Designing a minibinder for a DUF1801 domain-containing protein

The target was a DUF1801 domain-containing protein from an Acidobacteriota bacterium.

Target sequence: MATSSDFEAIFARLRSILAPHSVRLSVKADAPDHYCLEIPLSPKVNKGFPVGWVKIGRGYVSYHFMPVYMFPELRASISQKLRARMQGKSCFNFKVVDEDLFKELEQVTEKGFAIAKDAGYEP

Starting binder sequence: GELSEEEKDFKEENARDEIEAARGFFQLEAVKALKKAKSPKEAARLGKELIKAFAAFNDNFTIKSLTEIFIEIAELILSEKDFEEFLKKIEGFQ

Predicted starting complex, target first:
């Protein structure tokens, strides 16, 4: 496997997409290899919904963004190049820095949070 | 090339994490539907609509499994009396 050890750089860049949203969401995890944001479900249910997270794993870095899963139109708008990095309906896997893809993912993230807010999921 | 065993494990972890997060999304929808409903009958109707839509969207969930989750949330949100009437309207939904 000839993959560069760029994982920390990938993680930091992808974390920077999610971190601005922490001002209104709960931070469930904030570690060198894991960053996770949650939307609270309800005071009566006392649970959180993990809406976006990034992890350094073995062999690659994974970015998860549940609005891509939740909103088929958002998922359909993703370029073929970014879609080639998808696993399932919400996960994007990266072994190398690709700023064009990261900029697209940032746009998808901003759009997804806007849709989620309009739908009443965010406080 | 072929994934290493460690990469396969991480890939499986990612798949499990997505399913668990999708369950959380359904629970968000359930809370919204139950708070919007004006009666136990309407709660069951909205629940059935949500369950069908979610099951059609995601092969990892069945109508039965989503109905069980919706009932669990309904028990937490509705009064005991409203829950009893609601349950009669949604039990056995397939």
């Amino acid at each position: 496997m000839a993959t560069s050890s760029d994982f920390e750089a990938i993680f930091a860049r992808l974390r920077s997409i999610l971190a601005p949203h922490s001002v209104r969401l709960s931070v469930k995890a904030d570690a060198p290899d894991h960053y996770c944001l949650e939307i609270p479900l309800s005071p009566k249910v006392n649970k959180g919904f993990p809406v976006g997270w990034v992890k350094i794993g073995r062999g690659y870095v994974s970015y998860h963004f549940m609005p891509v899963y939740m909103f088929p139109e958002l998922r359909a708008s993703i370029s073929q190049k970014l879609r080639a990095r998808m696993q399932g309906k919400s996960c994007f896997n990266f072994k190398v820095v690709d700023e064009d893809l990261f900029k697209e993912l940032e746009q998808v993230t901003e759009k997804g949070f806007a849709i989620a807010k309009d739908a009443g999921y965010e406080p | 090339g072929e994934l290493s065993e460690e990469e396969k494990d991480f890939k499986e972890e990612n798949a499990r994490d997505e399913i668990e997060a999708a369950r959380g999304f359904f629970q968000l929808e359930a809370v919204k539907a139950l708070k919007k409903a004006k009666s136990p009958k309407e709660a069951a109707r909205l629940g059935k609509e949500l369950i069908k839509a979610f099951a059609a969207f995601n092969d990892n969930f069945t109508i039965k499994s989503l109905t069980e989750i919706f009932i669990e949330i309904a028990e937490l949100i509705l009064s005991e009396k409203d829950f009893e009437e609601f349950l009669k309207k949604i039990e056995g939904f397939q």

All structures and binding effects described here were computed, and only experiments could confirm them.

Round 1. With N14->E and D17->K in the binder's first helix and F57->L in its second, computed binding went down. D17 had formed a salt bridge with target K55. Its replacement set two positive charges side by side, and binder E13 lost its own bridge to that lysine. The smaller L57 also gave up packing against target Y69 and R75, while E14 kept the hydrogen bonds to target S62 and H64. Repulsion and lost packing may both have contributed.

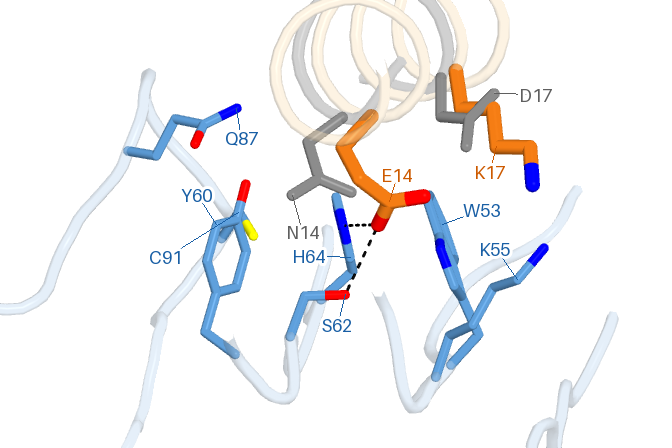
N14->E and D17->K near target K55, S62 and H64, with old side chains in gray, new ones in orange and target residues in blue. In every panel, a dashed line is a polar contact in that particular model; a bond that most other predictions lack is treated as absent in the text.

Round 2. The first-helix mutations E7->K, K11->E and A15->R left computed binding about level, so the starting design remained the running best. K7 turned a salt bridge with target K95 into a like-charge encounter, E11 kept a backbone hydrogen bond to target Q87, and R15 hardly reached the target. Binder N14 gained a hydrogen bond to Q87, which may have offset the losses.

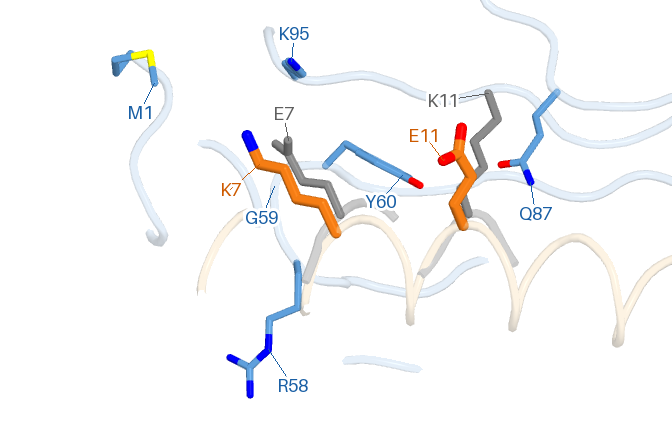
E7->K and K11->E with target R58, Y60, Q87 and K95.

Round 3. Combining F10->E and Q27->M in the first helix with I77->W in the third made little difference to the modelled interaction, and none was kept. The F10 ring had rested against target K55, G57, Y60 and S62. Glutamate covered less of that surface but hydrogen-bonded to the backbone of target R58 and G59, apparently a fair trade. M27 and W77 retained their predecessors' contacts with target L41 and K44, respectively.

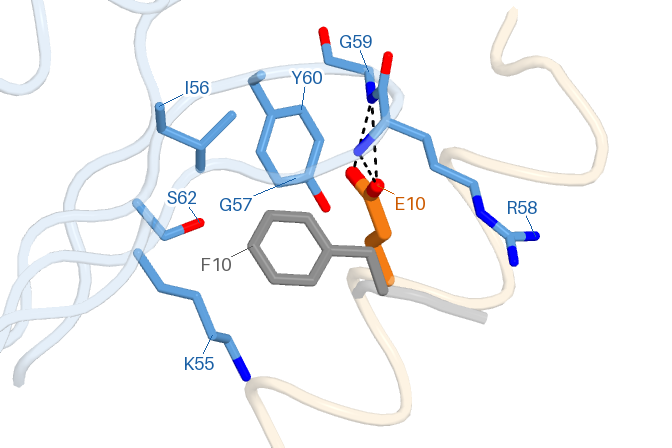
F10->E beside target G57, R58, G59 and Y60.

Round 4. The modelled interaction got stronger with N14->S and E29->Y in the first helix and N58->D in a binder loop, and this design became the running best. Y29 exchanged a hydrogen bond to target Y121 for packing against both M70 and Y121. D58 preserved the hydrogen bond to target Y69, and binder K35 gained one to target S42. The short S14, however, lost its hydrogen bonds to target S62 and H64, so the contacts did not clearly account for the gain.

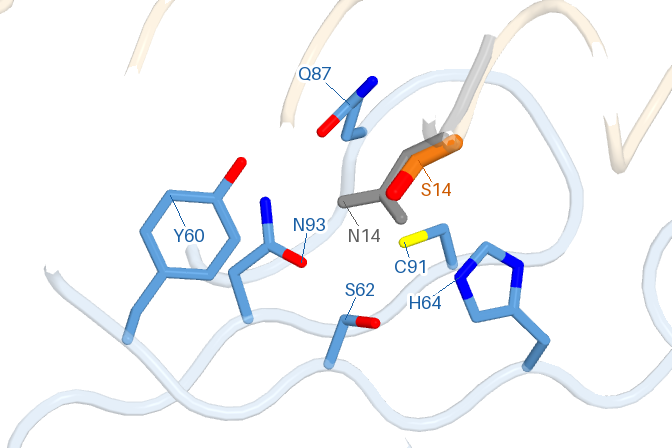
N14->S facing target S62, H64, Q87 and C91.

Round 5. A variant carrying F10->D, D17->E and, in the third helix, L76->K was predicted to bind worse. D10 hydrogen-bonded to the backbone of target R58 and G59, and E17 reached target W53 and K55, which D17 only grazed in the running best. Against these gains, K76 abandoned leucine's hydrophobic contact with target V45, and binder K35 lost its bond to target S42. Losses along that target loop may have outweighed the new polar contacts.

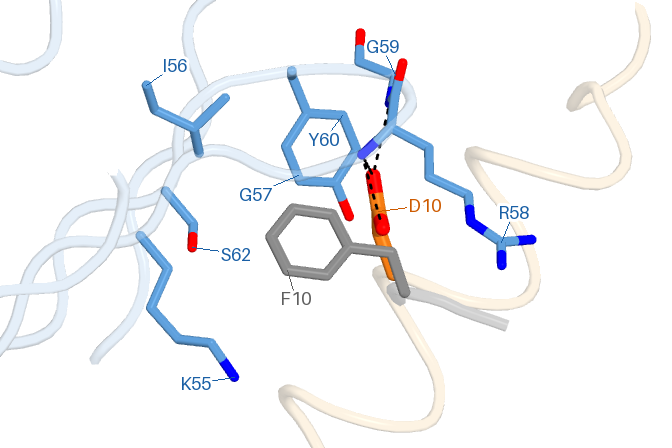
F10->D beside target G57, R58, G59 and Y60.

Round 6. D17->Q, E18->D and L28->F, all in the first helix, weakened the modelled interaction. E18 had hydrogen-bonded to target S90 and to the backbone of K89 and S90. Aspartate, one carbon shorter, bonded to target H64 instead. Q17 gained a hydrogen bond to target W53 and F28 added packing against target I39, leaving the loss of glutamate's reach as a plausible cause.

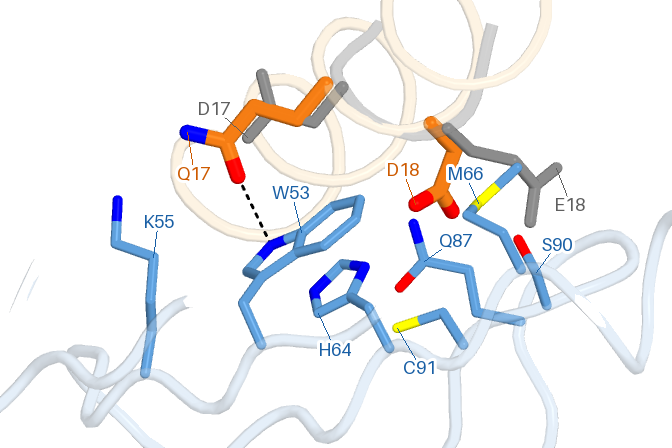
E18->D and D17->Q with target W53, K55, H64 and S90.

Round 7. After F10->N, L28->I and K32->S in the first helix, computed binding fell sharply. N10 touched only target Y60, offering neither the ring's broad packing nor the backbone hydrogen bonds seen with acidic residues. I28 traded target L41 for I39. S32 lost the lysine's hydrogen bond to the target G120 backbone and its packing on Y121. Thinning the contacts at both ends of the helix probably added up.

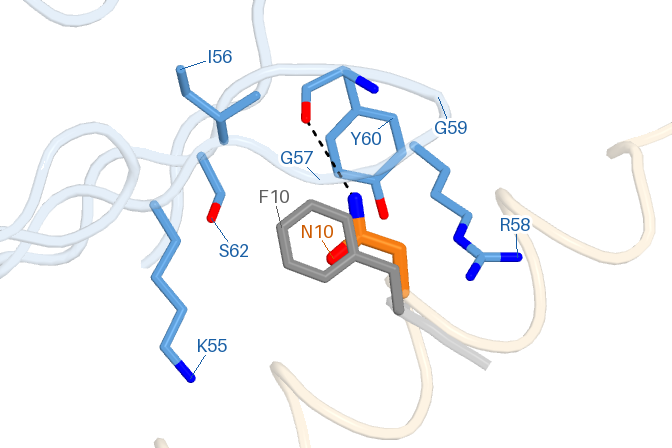
F10->N near target K55, G57, Y60 and S62.

Round 8. E13->D, E18->A and the loop mutation D58->A made the modelled interaction much weaker. Alanine could reproduce neither the hydrogen bonds from E18 to target K89 and S90 nor the one from D58 to target Y69. D13 still paired with target K55, but the binder shifted and picked up contacts from that residue to target Y60, H64 and C91. The shift suggested that the removed carboxylates had helped to position it.

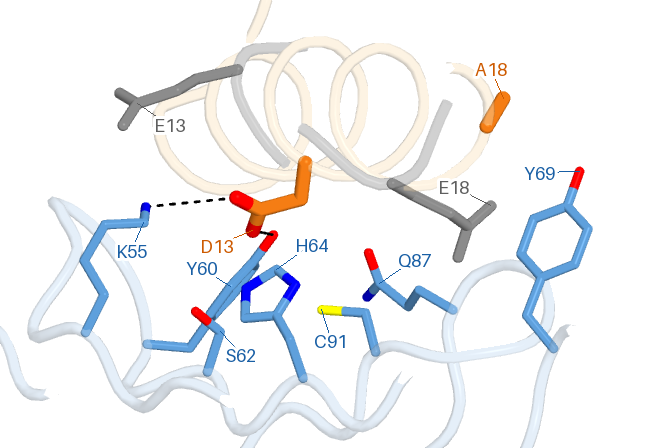
E18->A and E13->D with target K55, Y60, H64 and Y69.

Round 9. Computed binding went down with E13->I, S14->N and E18->A. Asparagine restored hydrogen bonds to target S62 and H64 and added one to Q87. The hydrophobic I13, though, could not form a salt bridge with target K55, and A18 again lacked the bonds to target K89 and S90. Those losses probably exceeded anything N14 supplied.

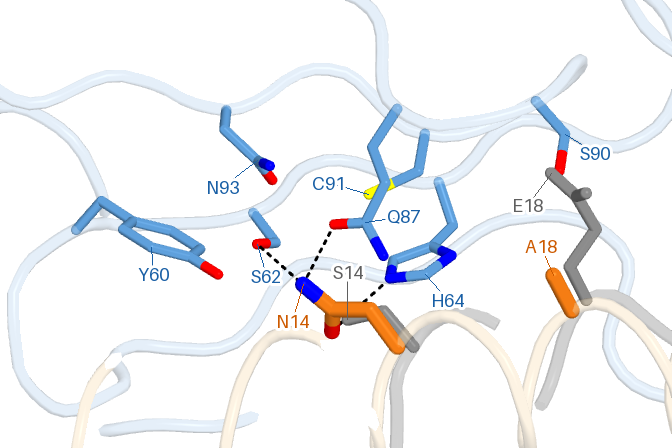
S14->N and E18->A with target S62, H64, Q87 and S90.

Round 10. K11->E, D17->V, F54->Y and L76->F, spread over three helices, were together predicted to be roughly neutral and were not carried forward. E11 hydrogen-bonded to target Y60 and Q87, and V17 packed against target P50 and W53. Y54 and F76 stayed on target M70 and V45, respectively. Position 17 thus seemed to accept a small hydrophobic residue, and position 76 a larger one.

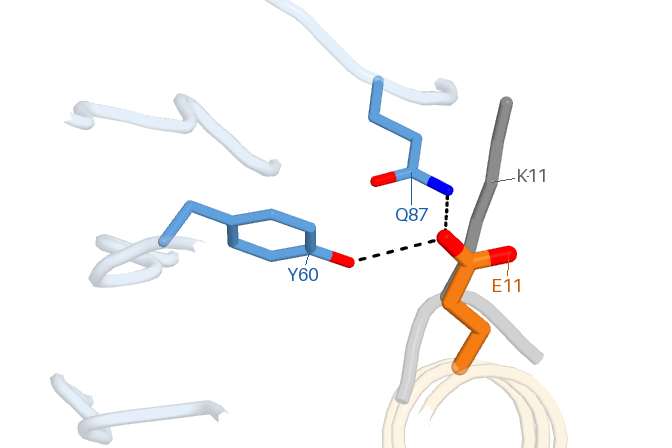
K11->E next to target Y60 and Q87.

Round 11. With E6->A, A21->L and V31->T in the first helix and I77->F in the third, the design was predicted to bind far worse. No reliable binding arrangement emerged, so the new contacts could not be read. A21 had nestled against target W53 and M66, where leucine may have been too bulky, although the other mutations could not be ruled out.

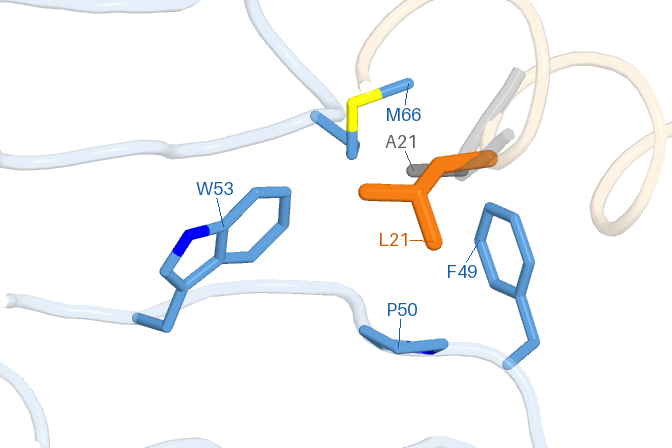
A21->L with target F49, P50, W53 and M66.

Round 12. The first-helix mutations I19->L, Q27->E and Y29->E raised computed binding, giving a new running best. Q27 had packed against target L41, whereas the negatively charged E27 formed a salt bridge with target K47. E29 gave up contact with target M70 but recovered its original hydrogen bond to Y121. Position 19 made no lasting target contact before or after, so the two polar interactions were the likelier explanation.

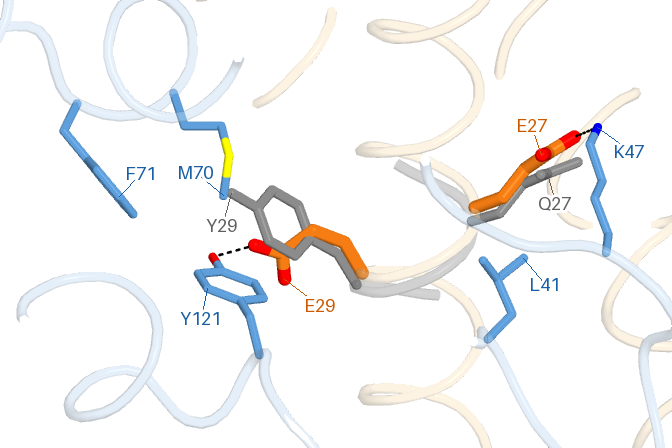
Y29->E and Q27->E with target L41, K47, M70 and Y121.

Round 13. S14->E, K32->Q and F57->L brought a large drop in computed binding. E14 hydrogen-bonded to target Y60, S62 and H64, but nearby binder K11 lost its backbone bonds to target Y60 and Q87. Q32 no longer packed against target Y121, and L57 lost target M70. As in round 1, E14 and L57 appeared together in a weaker design, so their effects could not be separated.

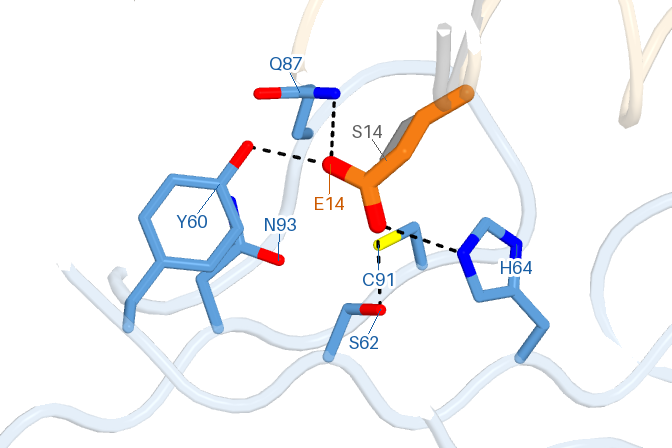
S14->E facing target Y60, S62, H64 and Q87.

Round 14. The modelled interaction became far weaker on introducing E29->Y, F54->Y and the loop mutation F61->N. Y29 lost the hydrogen bond to target Y121, this time without reaching M70. Y54 only brushed the target, and N61 lost a faint contact with target Y69. Since both tyrosines had been tolerated earlier, removing F61 may have disturbed the binder's own packing, but the contacts did not explain so large a decline.

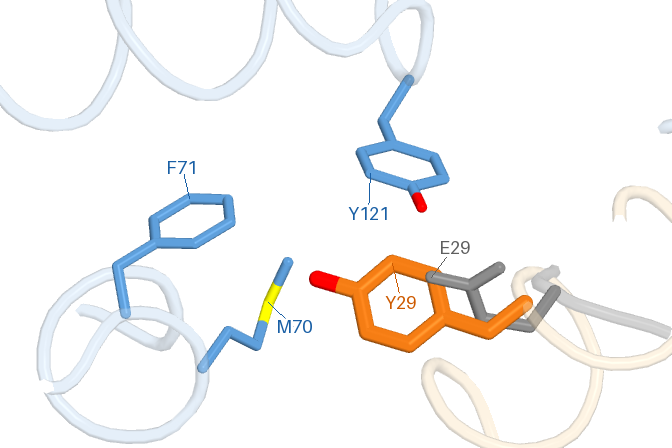
E29->Y with target M70, F71 and Y121.

Round 15. A design with F10->D, S14->N, A22->Q and G24->L in the first helix was predicted to bind better and became the running best. D10 replaced ring packing with hydrogen bonds to the backbone of target R58, G59 and Y60. N14 bonded to target S62, H64, Q87 and N93, which serine had barely reached at best. Q22 stayed against target Y69, while L24 packed on target K47, F49 and P50 where glycine had offered almost nothing. D10 and N14 had each appeared in a weaker design, so the accompanying mutations evidently mattered, with L24 a plausible contributor.

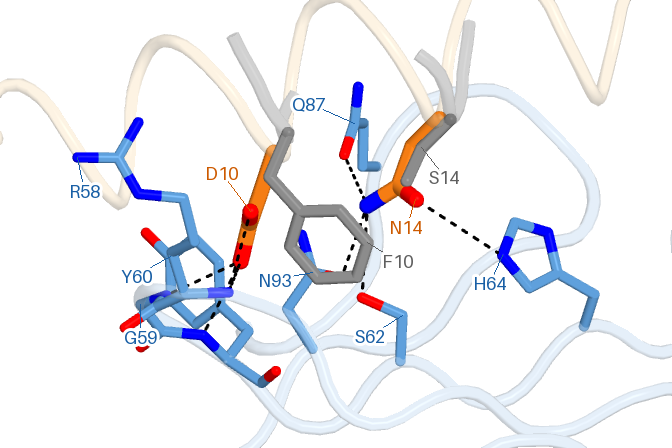
F10->D and S14->N with target R58, G59, Y60, S62, H64, Q87 and N93.

Round 16. E6->Q, E13->R, D17->E and F25->M in the first helix left computed binding essentially unchanged, and the running best stood. R13 replaced a salt bridge with a like charge near target K55. E17 kept its own bridge and added a hydrogen bond to target W53, perhaps compensating. Q6 still touched target R58, and M25 packed against target F49, Y69 and M70, losing only Y121.

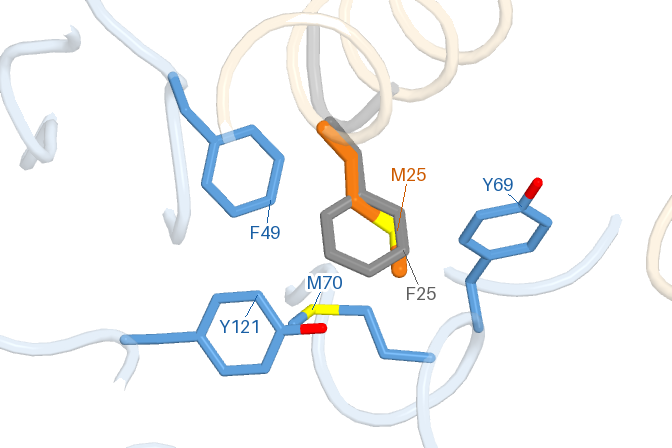
F25->M among target F49, Y69, M70 and Y121.

The best design overall came from round 15 and was predicted to bind far better than the start. It carried F10->D, I19->L, A22->Q, G24->L, Q27->E and N58->D, with positions 14 and 29 back at their original residues.

Final binder sequence: GELSEEEKDDKEENARDELEAQRLFFELEAVKALKKAKSPKEAARLGKELIKAFAAFDDNFTIKSLTEIFIEIAELILSEKDFEEFLKKIEGFQ

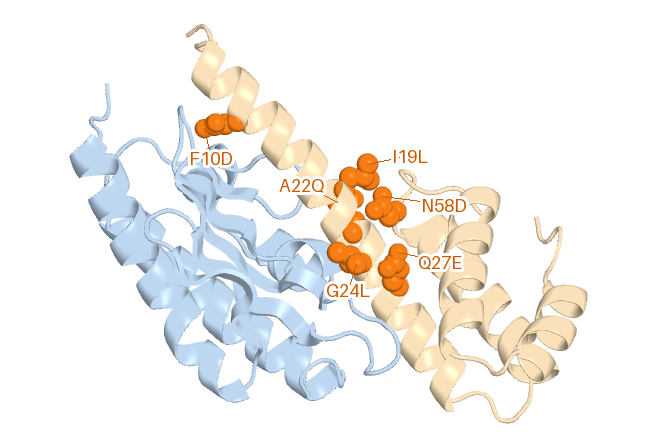
The whole final complex, with the target in pale blue, the binder in pale orange and side chains that differ from the start as orange spheres.

The predictions favored a long first helix with a polar stretch followed by a hydrophobic one. In the polar stretch, binder D10 engaged the backbone of target R58 to Y60, N14 bonded around target H64, and E13 and D17 paired with target K55. Binder E18 had the length to reach target K89 and S90. Further along, a small A21 sat against target W53 and M66, while L24, F25 and L28 gathered around target F49. At the edges, the favored pairings were binder E27 with target K47, E29 with target Y121, and K32 with the backbone near target G120. Binder F57 and D58 supplied a ring and a hydrogen bond at target Y69, and L76 offered a hydrophobic partner for target V45.

Because mutations always came in groups, the cautions are inferences. The predictions argued against shortening binder E18 or K32, enlarging A21, replacing F57 with leucine, and putting glutamate at 14 or polar residues at 61 or 76. They also favored keeping an acidic partner for target K55, since a nearby positive charge was tolerated only in a design that retained that salt bridge.